Minibinder designs against a Winkia response regulatory domain

The binder covered a patch of helices and loops on a response regulatory domain-containing protein from Winkia, where aromatic and aliphatic side chains lay among polar and charged ones. All structures and binding effects here were computed, and none was observed in an experiment.

Target sequence: MASEQNPVELLVYSDDKETRETIITAVGHRPGKGLPPVRWHEVATPVAALEAVEEKVFPVAVLDGETAKTSGLVLAKTIADTIDEDHIPAFIFTIARPQDQWLANFSKAAACVPLPIDPKQMQEAVAEVLRQKQ

Starting binder, 72 residues: MITREQVDRIIKLAGEYGPNDEIPKRAMDILVAYEEGKYKEAEKLIEEFMENKRKKSERYAELADKIEEILQ

Computed backbone of the complex, before any changes:
């Protein structure tokens, strides 16, 4: 009988519900071989995101770079500046514009996934970051 | 008042001049101020960026001149 791993909890930030659902569906319940199943904590606002990362450790946060107000890039900076280092997730950004790539890269993003989201690319980005944390 | 389009153009332009001389930090500070609704602070940060770069080199002075054109 195969042993069952406890789910790892991941954070997803976007003010758009359809975007969050796209990310969750793309990654799937098990993002890769040898990895635990995933469970998602969804947040739609920066305040909710900050409260979540203070309360729990998320190995990965997927942040929408195209939100209407606070972009994932600015949220990540706020988290990095104000949250204890051991609570700071690895950041994966969705981005629509090439100019945001350079700033995300400078901000030490773990990965960037361009819009429109390729489900395989999103799943692989999450899986790769989780493997590095094993 | 500064617009999101102007901020986006300034950030794109800053990226073309590379990651040196605190350019990414200054670009991020401008974006943070703008997204927080601190439009006068964002404008001040852009003016400081231009003044700082005019003092550095002819290449960075070109960056400052192009930012000024965006602000027209």
């Amino acid at each position: 009988m195969a042993s069952e791993q406890n789910p790892v909890e991941l954070l997803v930030y976007s003010d758009d519900k359809e975007t969050r659902e796209t990310i969750i569906t793309a990654v799937g319940h098990r993002p890769g071989k040898g990895l635990p199943p995933v469970r998602w904590h969804e947040v739609a606002t920066p305040v909710a995101a900050l409260e979540a990362v203070e309360e729990k450790v998320f190995p990965v946060a997927v942040l929408d770079g195209e939100t209407a107000k606070t972009s994932g890039l600015v949220l990540a900076k706020t988290i990095a500046d104000t949250i204890d280092e051991d609570h700071i997730p690895a950041f994966i950004f969705t981005i629509a514009r090439p100019q945001d790539q350079w700033l995300a890269n400078f901000s030490k993003a773990a990965a960037c996934v361009p819009l429109p989201i390729d489900p395989k690319q999103m799943q692989e980005a999450v899986a790769e970051v989780l493997r590095q944390k094993q | 008042m500064i617009t999101r389009e102007q901020v986006d153009r300034i950030i794109k332009l800053a990226g073309e001049y590379g990651p040196n001389d605190e350019i990414p930090k200054r670009a991020m500070d401008i974006l943070v101020a703008y997204e927080e609704g601190k439009y006068k602070e964002a404008e001040k940060l852009i003016e400081e960026f231009m003044e700082n770069k005019r003092k550095k080199s002819e290449r960075y002075a070109e960056l400052a001149d192009k930012i000024e054109e965006i602000l027209q």

Binder helix 1 lay against target R97, Q99 and W102. Helix 2 ran from target W102, L103 and F106 past K77 and V74 to the loop residue S71. Every mutation was in the binder and was made on the running best, initially this starting design.

Design 1. D8E lengthened a helix 1 aspartate that formed a salt bridge with target R97. Carrying D8E, the binder was predicted to be weaker than the running best. No reliable pose emerged, so there were no contacts to explain the result, and D8 stayed.

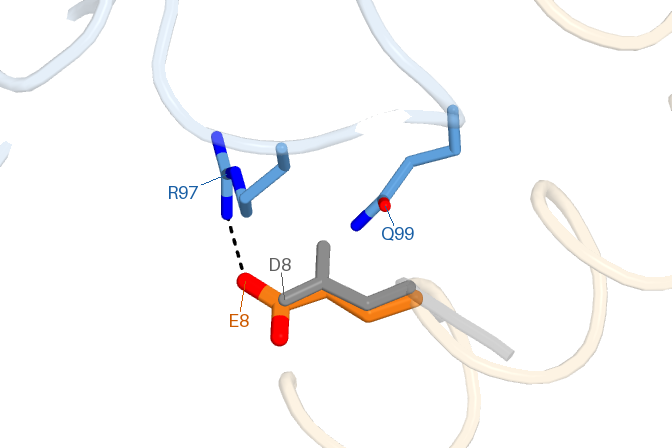
D8E beside target R97 and Q99, with the old side chain gray, the new one orange and target residues blue. Here and below, any dashes link polar atoms that lie close in one sampled model; some don't hold up in repeat predictions, and the text doesn't count them.

Design 2. P24A replaced a helix 2 proline that rested on target W102 and F106. The P24A form was predicted to grip the target more tightly and became the running best. A24 kept only F106, but binder P19 now packed on both rings, and binder I11 gained a backbone hydrogen bond with W102. A small, helix-friendly alanine may have let its neighbors settle around the aromatic pair.

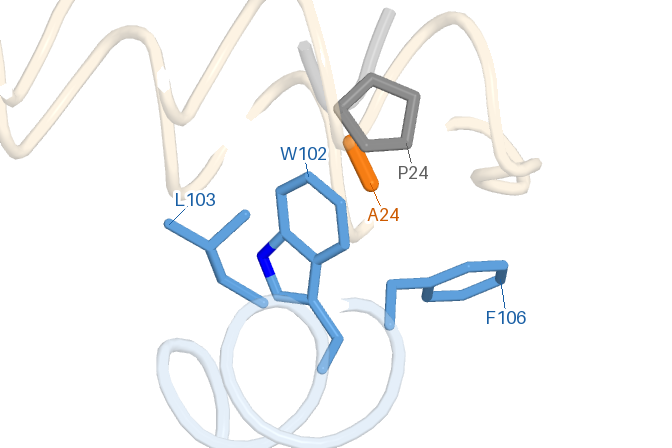
P24A with target W102, L103 and F106.

Design 3. E35D shortened a helix 2 glutamate that packed on target V74 and hydrogen-bonded to the side chain and backbone of S71. The computation classed it as strongly affinity-reducing, and E35 stayed. Aspartate kept those contacts, but binder L31 lost V74 and I11 lost its hydrogen bond with W102. Reaching S71 with a shorter side chain perhaps pulled the binder out of position.

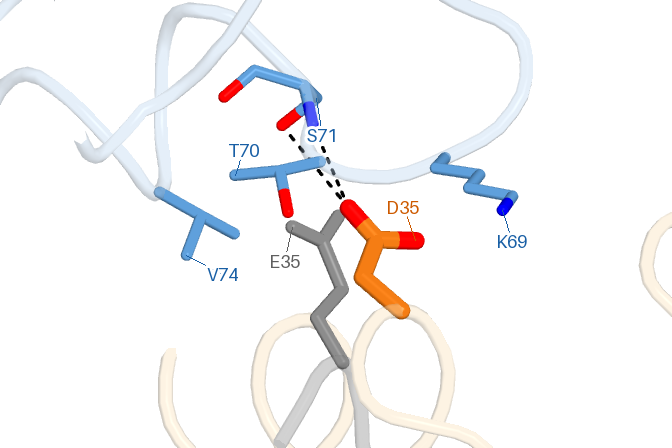
E35D with target K69, T70, S71 and V74.

Design 4. A24F and M28W put aromatic rings into helix 2, where A24 had touched target F106 and M28 had packed on L73, K77 and L103. Carrying both, the binder was expected to be far weaker, and neither was kept. It found no dependable pose. Crowding was a plausible cause, though neither ring could be blamed individually.

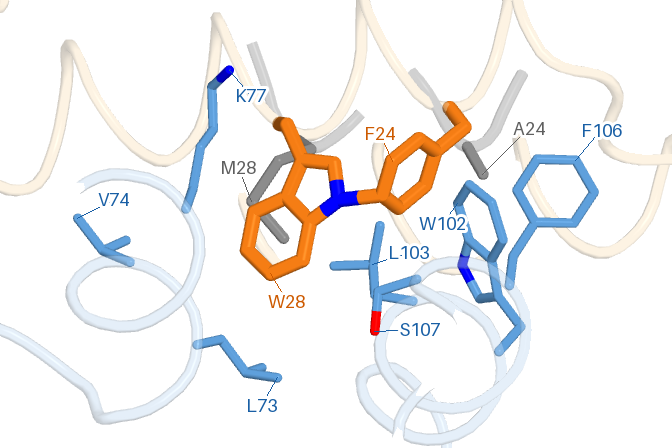
A24F and M28W with target L73, V74, K77, W102, L103 and F106.

Design 5. I11L changed a helix 1 residue that packed on target W102 and L103 and made the backbone hydrogen bond, while N20L changed a loop residue that grazed F106. This form was predicted to grip less tightly and was dropped. L11 packed on target Q99 instead, L20 made no lasting contact, and binder A14 lost W102. This design alone could not separate the two mutations.

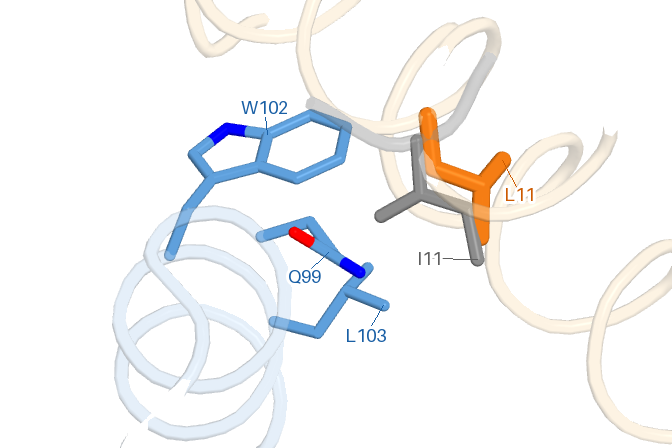
I11L with target Q99, W102 and L103.

Design 6. R4D reversed a helix 1 charge that lay just within reach of target K69, and I11F enlarged the residue against W102 and L103. The pair was computed to reduce affinity sharply and was discarded. No credible pose was found. Phenylalanine may have been too bulky there, but the charge reversal could also have been responsible.

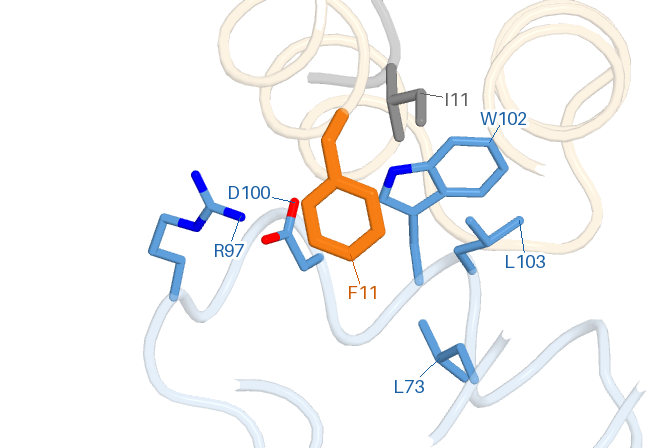
I11F laid onto the earlier design's pose, with target L73, R97, D100, W102 and L103.

Design 7. N20F replaced the loop asparagine that brushed target F106. Carrying it, the binder was predicted to be much weaker, so N20 stayed. F20 found no steady partner, while binder A14 and I23 lost their packing on W102 and I11 lost its hydrogen bond. As with leucine here, a hydrophobic side chain gained nothing, suggesting that asparagine helped shape the loop.

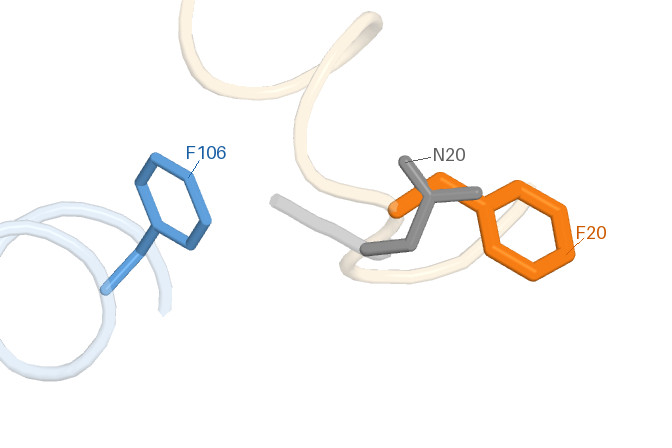
N20F with target F106.

Design 8. D8E again lengthened the salt-bridge partner of target R97, now alongside A24. This form was predicted to grip about as tightly as the running best and was not adopted. E8 kept the bridge and added packing on R97, while binder I23 lost W102. The gain and loss may have cancelled.

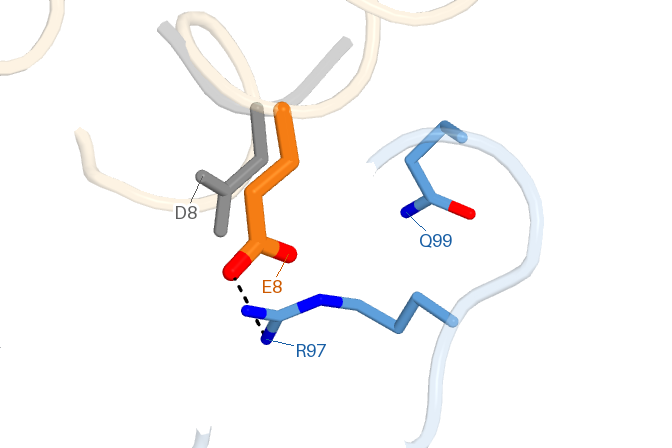
D8E with target R97 and Q99.

Design 9. I11L, by itself, changed the branching of the side chain against target W102 and L103. It was classed as affinity-enhancing in the model and entered the running best. L11 packed on Q99 and kept the backbone hydrogen bond with W102, and binder M28 gained target V74. Leucine's shape and helical preference may have seated helix 1 better. In hindsight, N20L was the likelier liability in design 5.

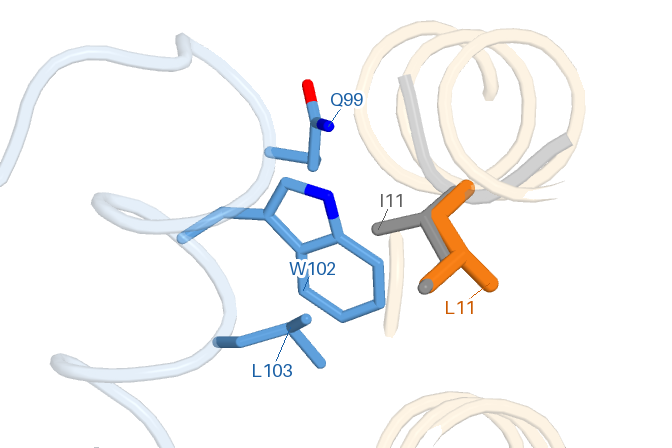
I11L with target Q99, W102 and L103.

Design 10. K12L replaced a helix 1 lysine lying on target P98, and D29N neutralized a helix 2 aspartate that skimmed K77. Carrying both, the binder was predicted to be stronger and became the running best. L12 packed on P98 and Q99, and N29 still only skimmed K77. Binder D8 lost a hydrogen bond to Q99, and M28 lost V74. Leucine plausibly suited the nonpolar proline ring, but neither mutation was tested alone.

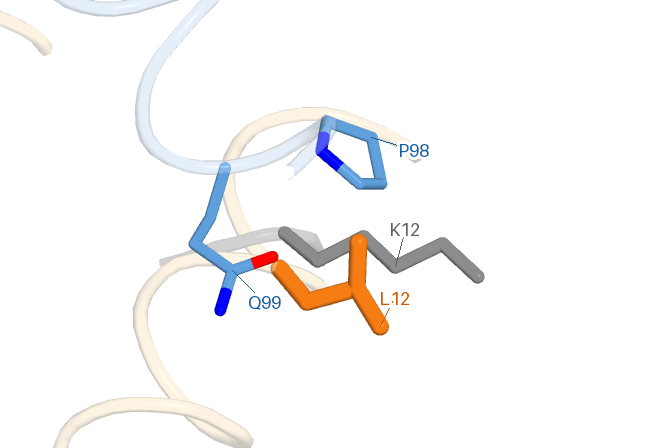
K12L with target P98 and Q99.

Design 11. E36H in helix 2 and K53L in helix 3 replaced charged residues that had no regular contact with the target. This form was expected to grip more tightly, and both mutations were carried forward. H36 lightly touched target V74 and T78, while L53 stayed out of the interface. Such slight contacts did not explain the gain or show which mutation supplied it.

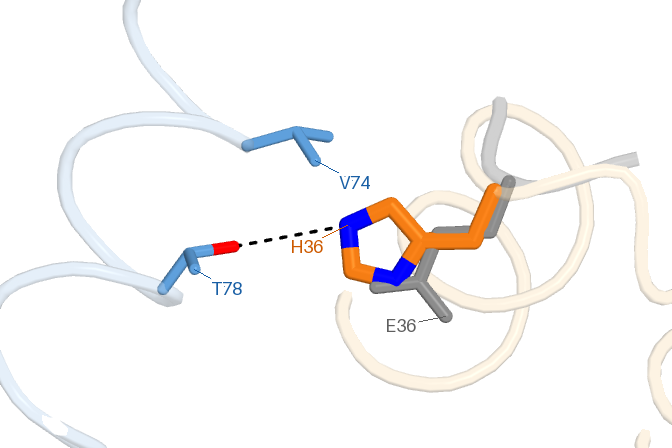
E36H with target V74 and T78.

Design 12. M28S shrank the helix 2 methionine that packed on target L73, K77 and L103. The prediction marked it as strongly affinity-reducing, and M28 stayed. Serine lost L73 and scarcely reached the other two. A short polar side chain probably left bare the nonpolar surface that methionine had covered.

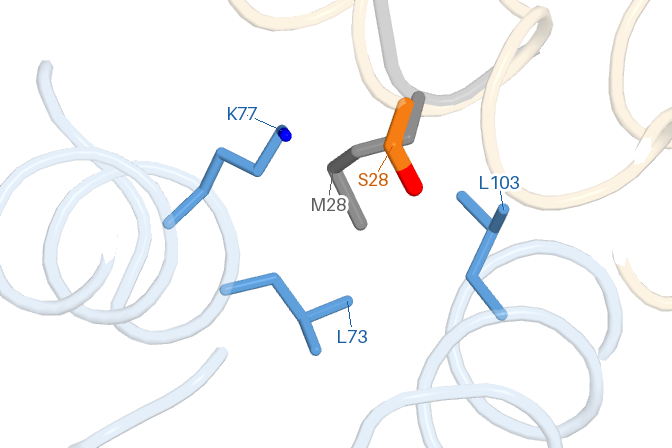
M28S with target L73, K77 and L103.

Design 13. D8E once more extended the acid paired with target R97, this time with L11 and L12 nearby. Carrying it, the binder was predicted to be far weaker, and D8 remained. The salt bridge survived, but binder L12 lost target P98. The extra length may have shifted helix 1. Given design 8, the cost appeared to depend on the surrounding sequence.

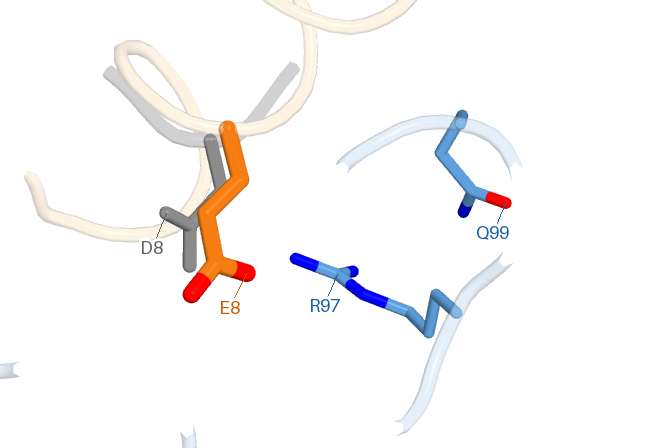
D8E with target R97 and Q99.

Design 14. A27L enlarged a helix 2 alanine that sat against target W102. The A27L form was computed to grip much less tightly and was set aside. L27 still packed on W102, and binder L12 picked up Q99, so the contacts offered no clear explanation. The space beside the tryptophan may have suited only a small side chain.

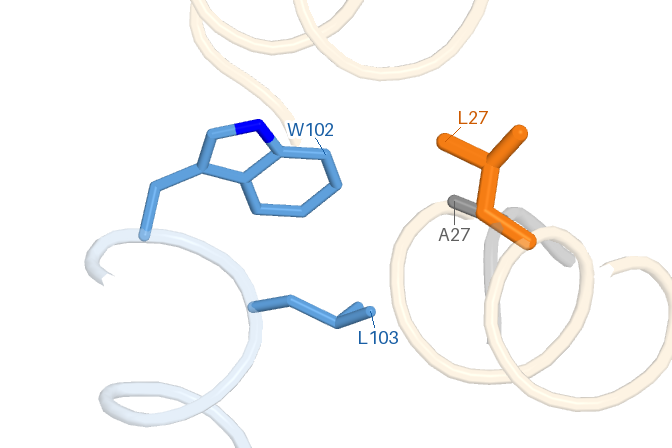
A27L with target W102 and L103.

Design 15. A24G removed the methyl group resting on target F106, and L53M changed a helix 3 residue outside the interface. Together they were predicted to reduce affinity greatly, and neither was retained. G24 only grazed W102, L103 and F106, and M53 made no steady contact. Binder P19 and D21 both lost F106, although L12 gained Q99. Glycine may have loosened the start of helix 2, but its effect was not isolated.

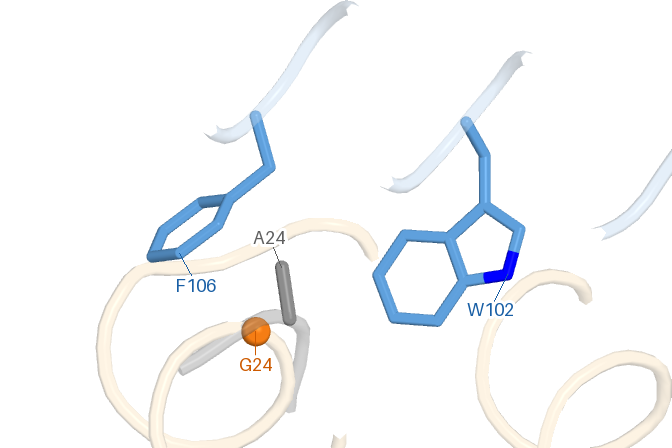
A24G with target W102 and F106.

Design 16. D8N removed the charge from the partner of target R97 while keeping its size. Carrying D8N, the binder was expected to be far weaker, so D8 was retained. N8 made only glancing contact with R97 and Q99. The missing salt bridge was the likely cause.

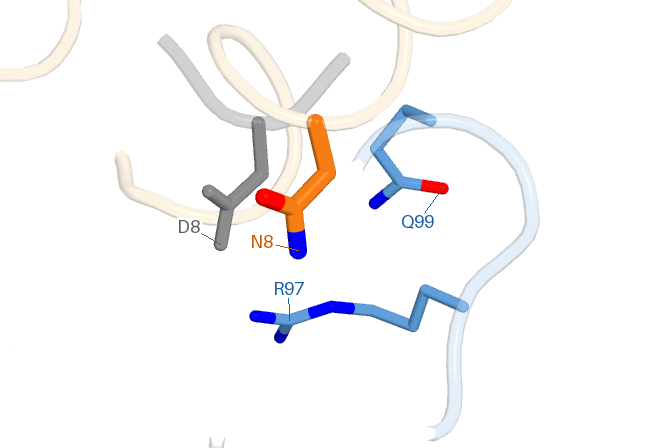
D8N with target R97 and Q99.

The best overall was design 11, carrying I11L, K12L, P24A, D29N, E36H and K53L. Its interface was confidently modelled, and it was predicted to bind far better than the starting design.

Final binder: MITREQVDRILLLAGEYGPNDEIAKRAMNILVAYEHGKYKEAEKLIEEFMENLRKKSERYAELADKIEEILQ

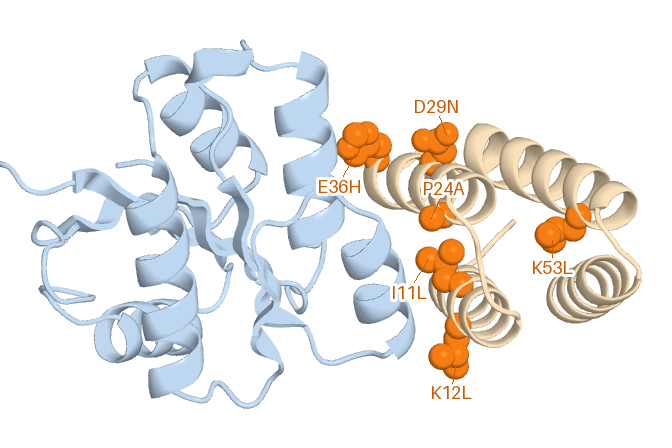
The final complex, with the target pale blue, the binder pale orange and side chains that differ from the start as orange spheres.

For this target, the predictions favored a close fit around W102 and F106, supplied by binder L11, A14, P19, D21, A24 and A27. Alanine was preferred at binder positions 24 and 27, and leucine at 11. They also favored the long, flexible M28 across target L73, K77 and L103, in designs that kept binder L31 and V32 on target V74. Two acids flanked this core, each with a preferred length: a short D8 for target R97 and a longer E35 for target S71. Binder L12, on target P98, was favored only as part of a pair, as were N29, H36 and L53.

The predictions argued against hydrophobic replacements for binder N20, leucine at 27, a small polar residue at 28, loss of charge at 8 and swapping the length of either acid. Aromatic residues at binder positions 11, 24 and 28 and glycine at 24 also looked unfavorable, though each was tried only alongside another mutation.